Flavodoxin from Neptunomonas and an antibody Fv: working through a design run one mutation at a time

The surface covered here is one face of flavodoxin, a small electron-transfer protein that carries a flavin cofactor. The antibody Fv sits over two helical stretches, a neighbouring strand and the loop between them. The helices offer many acidic side chains, while the strand and loop add greasy patches and a lysine. No binding has been measured for anything below: the structures and the outcomes are all computed predictions.

Target sequence: MASVKFLVGSTYGNAQQVAEDASDQFADLGHLVKVISRPTIDDILASDTEVVIICSATIGEGEIPDSLLPFHSQLSDQFPLLSHIKYGVIALGDSSYDNFADGGRQMDELMTELKAVAVQDMLIIDACETPDPEEAVIEWMSLLHQKI

Starting design, heavy chain then light chain: VH: EVQLQESGPSLVKPSQTLSLTCSVTGDSITKLAWSWIRKFPGNKLEYMGYITLDGEAYYHPSLKSRISITRDTSKNQHYLQLSSVTTEDTATYYCANSVRNYWGEGTLVTVSA VL: DIVLTQSPATLSVTPGDSVSLSCRASQSIDNSLHWYQQKSHESPRLLIKYVSSLLSGIPSRFSGSGSGTDFTLSINSVETEDFGMYFCQQRLYKIRTFGGGTKLEIK

Residues are counted straight along each chain, so the numbers are not Kabat numbers. In the starting model, light-chain Tyr50 packs against the target's Glu20 and Val35 and hydrogen-bonds to its Ser23 and Asp24. Light-chain Lys49 and Arg91 form salt bridges in the same area, Lys49 with the target's Asp21 and Asp24, and Arg91 with Asp24. The heavy chain lies over the target's Asp28 and Leu29, using Ala33, Thr52 and Leu53, and its Asp54 hydrogen-bonds to the target's His145. Each round below is compared with the running best at that point.

Round 1 combines heavy-chain Y50H, light-chain Y50R and light-chain K94S. Together they are predicted to be deleterious, so the starting design remains the running best. Light-chain Arg50 keeps the packing on the target's Glu20 and Val35 and the bond to Ser23, but loses the one to Asp24. Light-chain Ser94 gives up Lys94's packing on the target's Met1. Heavy-chain His50 gains a hydrogen bond to the backbone of Asp28, and the shifted pose adds a salt bridge from heavy-chain Lys31 to Glu135. Against that, light-chain Asp30, Asn31 and Arg96 lose polar contacts with Lys34, Val35 and Ala27. The losses probably outweigh the gains, though no single mutation can be blamed.

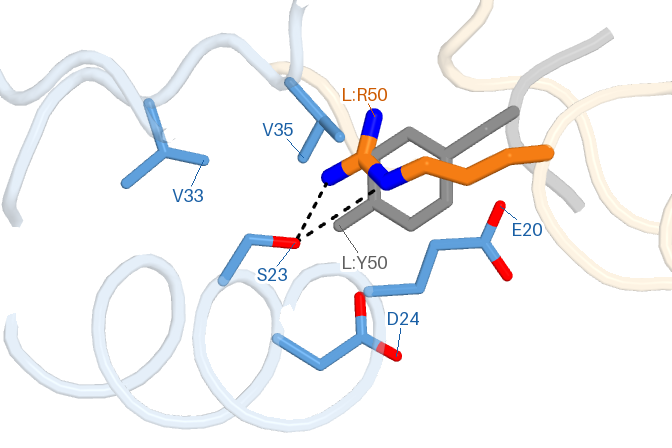
Light-chain Y50R, with the old side chain in gray, the new one in orange and the target's Glu20, Ser23, Asp24, Val33 and Val35 in blue. Each close-up shows one of several predicted models, with close polar atoms joined by dashes; the text follows the consensus of the predictions, so the two can differ.

Round 2 is heavy-chain S98N alone. The variant is predicted to bind much worse and is not kept. Ser98, in the third heavy-chain loop, makes no lasting contact with the target, and the model of the variant is too uncertain to show what Asn98 does. The contacts therefore don't explain the drop.

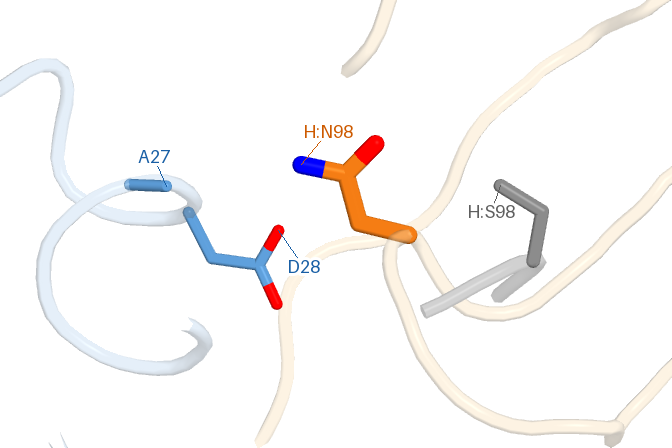
Heavy-chain S98N laid onto the earlier design's pose, near the target's Ala27 and Asp28.

Round 3 puts a lysine at the centre of the light-chain contact, Y50K. Predicted affinity is far lower, and Tyr50 stays. Tyr50 both packs on the target's Glu20 and Val35 and bonds to Ser23 and Asp24, whereas no trustworthy contacts can be read for Lys50. A positive charge might seem to suit this acidic spot, but it probably can't replace an aromatic ring that also carries a hydroxyl.

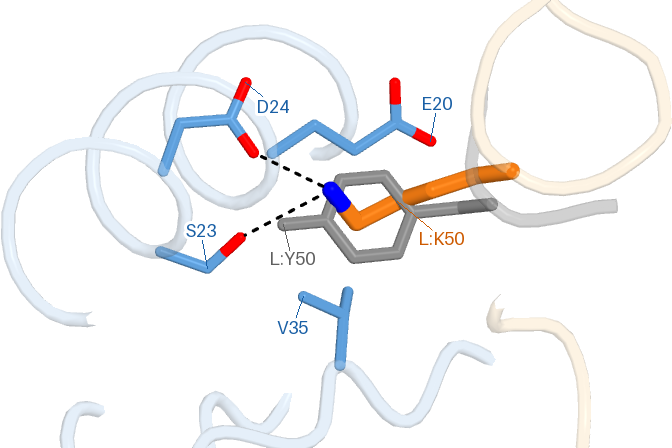
Light-chain Y50K beside the target's Glu20, Ser23, Asp24 and Val35.

Round 4 changes heavy-chain Arg100 to tyrosine, R100Y. It is predicted to be deleterious, so arginine is retained. In the running best Arg100 only grazes the target's Gln25, and the variant's own contacts can't be modelled reliably. One plausible reason is the loss of a positive charge near an acidic surface.

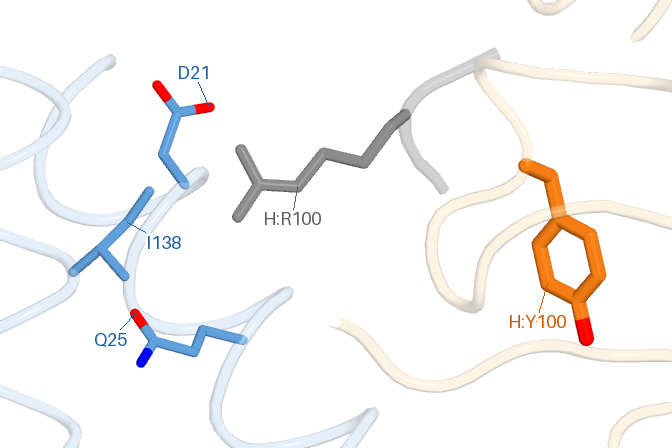
Heavy-chain R100Y laid onto the earlier design's pose, with the target's Asp21, Gln25 and Ile138.

Round 5 is light-chain K94L. Predicted binding is much weaker, and the mutation is dropped. Lys94 packs on the target's Met1, a contact that a greasy leucine might be expected to keep. The model gives no dependable placement for Leu94, so the known contact doesn't account for the size of the loss.

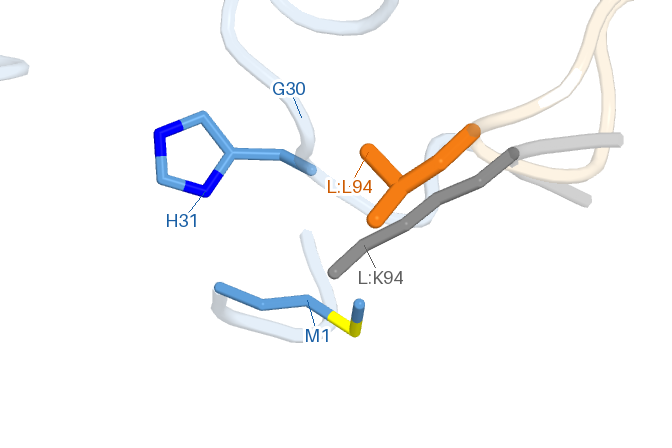
Light-chain K94L near the target's Met1, Gly30 and His31.

Round 6 joins heavy-chain D54S and V99L with light-chain Y50K. The trio is predicted to bind far worse, leaving the running best unchanged. Before the change, heavy-chain Asp54 bonds to the target's His145, heavy-chain Val99 packs on Asp24, and light-chain Tyr50 holds its usual place. None of the three replacements can be placed with confidence. Y50K alone already gives a large predicted loss, so this round says little about the other two.

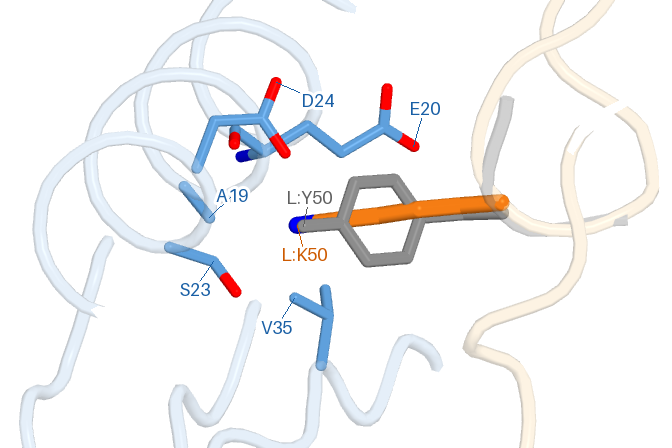
Light-chain Y50K from the triple variant, laid onto the earlier design's pose, with the target's Ala19, Glu20, Ser23, Asp24 and Val35.

Round 7 swaps light-chain Arg96 for glutamine, R96Q. The prediction is strongly deleterious, and arginine stays. Arg96 hydrogen-bonds to the backbone of the target's Ala27, with Asp28 next door. Glutamine can still hydrogen-bond, but it is shorter and uncharged, which may be why it falls short; its actual contacts are unresolved.

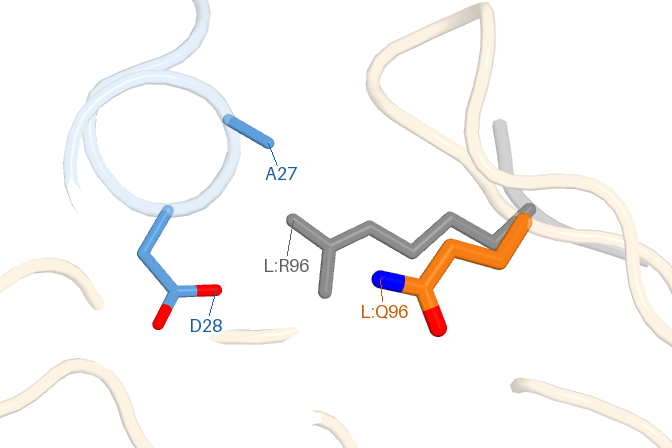
Light-chain R96Q laid onto the earlier design's pose, near the target's Ala27 and Asp28.

Round 8 is light-chain L92F. Predicted affinity drops a long way, so Leu92 is kept. Leu92 packs on the target's Lys34, and the model can't settle where Phe92 would go. The larger, flat ring may simply not fit the space that leucine fills.

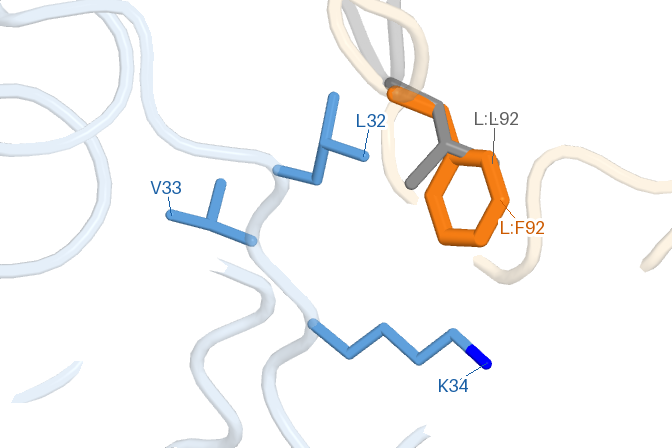
Light-chain L92F with the target's Leu32, Val33 and Lys34.

Round 9 brings in heavy-chain A33H, heavy-chain V99H and light-chain L92Y. As a set they are predicted to be highly deleterious, and none is carried forward. Ala33 packs on the target's Asp28, Val99 on Asp24 and Leu92 on Lys34; all three new contacts are unclear. Extra bulk at packed positions is a likely problem, but the shares can't be separated.

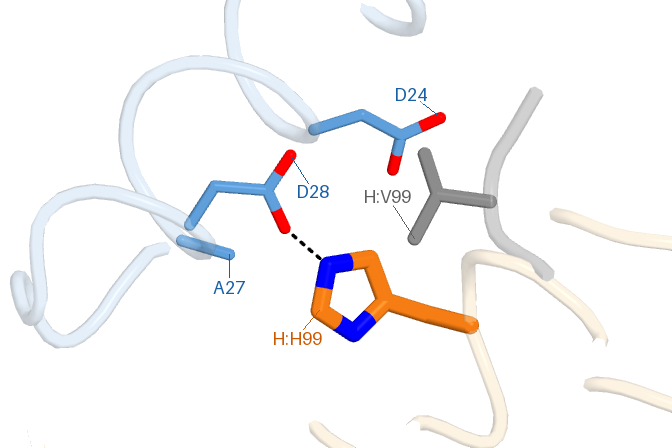
Heavy-chain V99H near the target's Asp24, Ala27 and Asp28.

Round 10 returns to heavy-chain Arg100, now as valine, R100V. The variant is predicted to bind far worse, and Arg100 remains. The starting contact is still just a light touch on the target's Gln25, and the new one can't be modelled with confidence. As with tyrosine, the positive charge disappears, which is consistent with charge mattering here more than close packing.

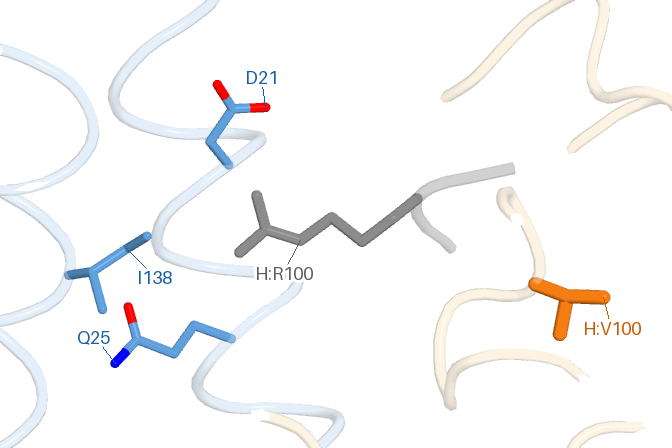
Heavy-chain R100V laid onto the earlier design's pose, with the target's Asp21, Gln25 and Ile138.

Round 11 is light-chain S53G. Predicted binding is far weaker, so serine is kept. Ser53 hydrogen-bonds to the target's Glu20. Glycine has no side chain to make that bond, which is the likeliest reason for the loss, even though the variant's pose is uncertain.

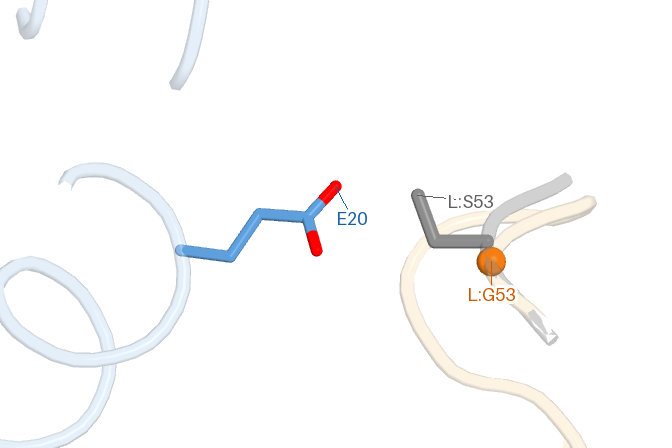
Light-chain S53G beside the target's Glu20.

Round 12 is heavy-chain T52I. It is predicted to be strongly deleterious and is discarded. Thr52 packs on the target's Leu29, where a greasier isoleucine might look like a natural match. With no reliable contacts for Ile52, the result is not really explained; losing the polar hydroxyl may be part of it.

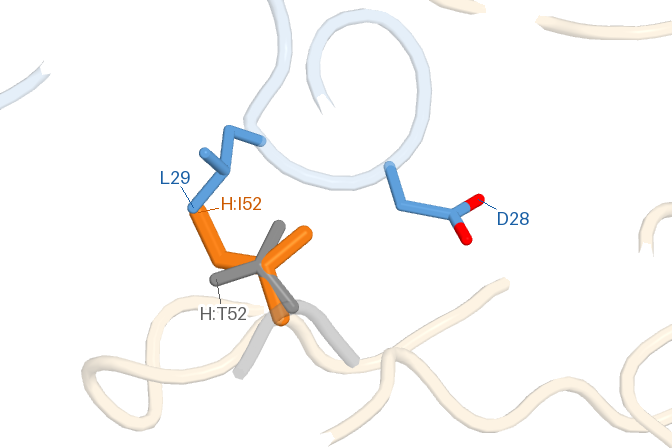
Heavy-chain T52I laid onto the earlier design's pose, with the target's Asp28 and Leu29.

Round 13 combines heavy-chain A33V with light-chain Y50N and L92D. Predicted affinity is much lower, and the running best stands. Ala33's packing on the target's Asp28, Tyr50's packing and hydrogen bonds, and Leu92's packing on Lys34 are all put at risk, with no clear replacement contacts. Asn50 lacks the aromatic ring, a probable contributor, but the round can't divide the loss among the three.

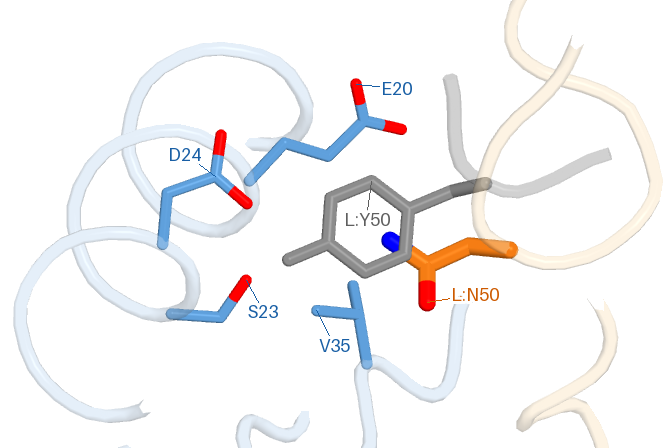
Light-chain Y50N with the target's Glu20, Ser23, Asp24 and Val35.

Round 14 makes three heavy-chain mutations, T52E, D54E and S98N. The combination is predicted to be beneficial and becomes the new running best. Glu52 still packs on the target's Leu29, and Glu54 keeps the bond to His145. Asn98 now packs on and hydrogen-bonds to Asp28, where Ser98 had no steady contact. The pose also shifts: heavy-chain Lys31 forms a salt bridge with Glu135 and Leu32 packs on Gln25 and Ile138, while light-chain Arg96 loses its bond to Ala27. These new contacts probably drive the gain. S98N alone was predicted to be far worse, so its value seems to depend on its partners.

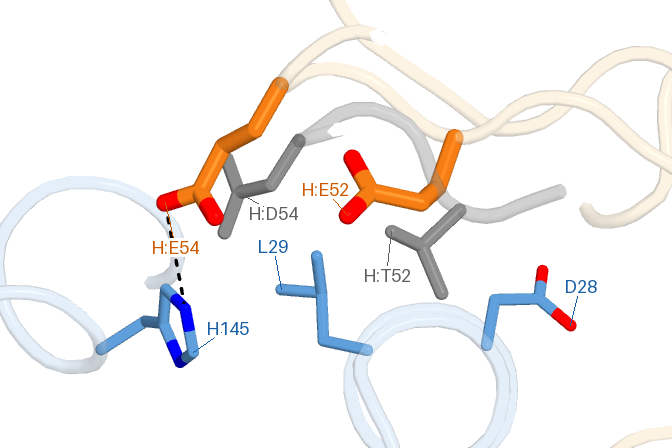
Heavy-chain T52E and D54E near the target's Asp28, Leu29 and His145.

Round 15 trims a light-chain residue, V51A, on top of those three mutations. The change is predicted to bind better, and it is carried forward too. Neither Val51 nor Ala51 steadily contacts the target, so any benefit is indirect. Around it, light-chain His34 gains a hydrogen bond to the target's Asp24, and Arg91 now packs on Asp24 and Ala27. The smaller side chain may give its neighbours room to settle.

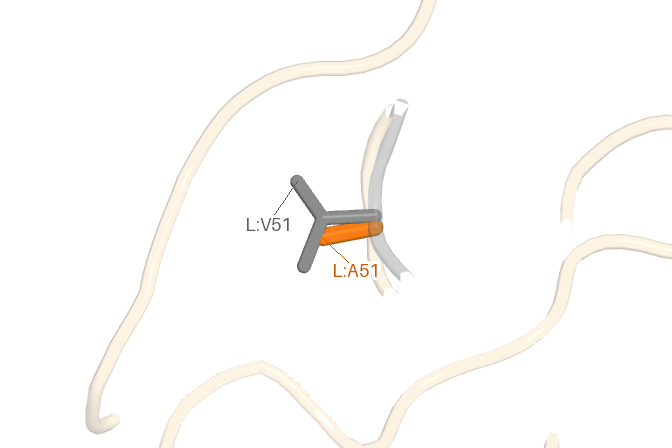
Light-chain V51A, with no target residue close enough to be drawn.

Round 16 removes only the hydroxyl from light-chain Tyr50, Y50F. Predicted binding is weaker, so tyrosine stays. Phe50 still packs on the target's Glu20 and Val35, but the hydrogen bonds to Ser23 and Asp24 are gone. So are His34's bond to Asp24 and Arg91's packing on Asp24 and Ala27. The ring alone is apparently not enough; the hydroxyl seems to matter as well.

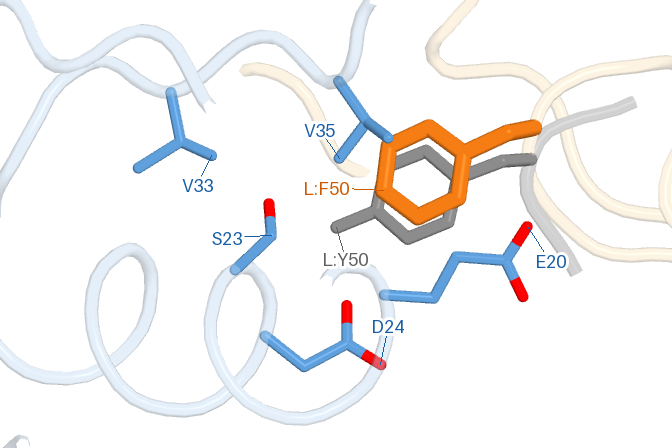
Light-chain Y50F with the target's Glu20, Ser23, Asp24, Val33 and Val35.

The overall best is therefore the design from round 15, carrying heavy-chain T52E, D54E and S98N plus light-chain V51A. It is predicted to bind far better than the start, with moderate confidence in the modelled interface.

Final design, heavy chain then light chain: VH: EVQLQESGPSLVKPSQTLSLTCSVTGDSITKLAWSWIRKFPGNKLEYMGYIELEGEAYYHPSLKSRISITRDTSKNQHYLQLSSVTTEDTATYYCANNVRNYWGEGTLVTVSA VL: DIVLTQSPATLSVTPGDSVSLSCRASQSIDNSLHWYQQKSHESPRLLIKYASSLLSGIPSRFSGSGSGTDFTLSINSVETEDFGMYFCQQRLYKIRTFGGGTKLEIK

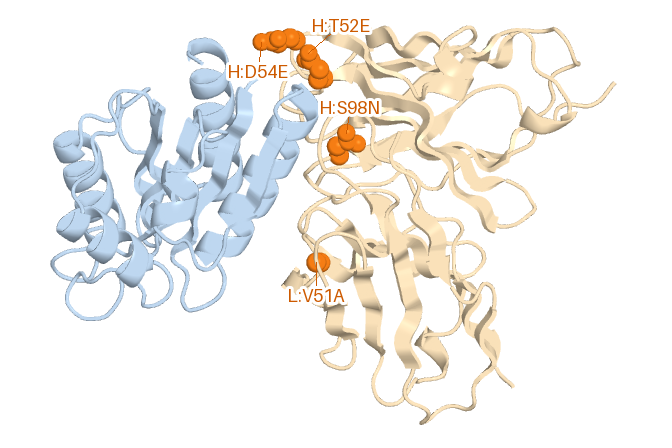
The whole final complex, with the target in pale blue, the binder in pale orange and the side chains that differ from the start as orange spheres.

What the predictions favor on this target is positive and polar side chains around its acidic helices, with small or medium greasy ones between them. Light-chain position 50 is the clearest case: it wants tyrosine, ring and hydroxyl together, since lysine and phenylalanine each lose alone, and arginine and asparagine lose in company. Light-chain 53 needs a side chain that can hydrogen-bond to the target's Glu20, so avoid glycine.

Keep the positive charges. In the final model, light-chain Arg96 pairs with the target's Asp28, and heavy-chain Arg100 with Glu134 and Glu135; every neutral replacement tried at either position is predicted to be worse. Light-chain Lys49 and Arg91 and heavy-chain Lys31 also pair with acids, but were never varied. Light-chain Lys94 is best left alone too, though the reason is unclear.

For packing, light-chain 92 favors leucine over phenylalanine. Heavy-chain Ala33 and Val99 look best left small, but that is tentative, as they changed only in groups. At heavy-chain 52, avoid isoleucine; glutamate works alongside Glu54 and Asn98, and Asn98 should not be trusted without those partners. A small alanine at light-chain 51 helps without touching the target. One blemish remains: heavy-chain Asp27 sits near the target's Glu135, like charge against like, so more acid there looks unwise.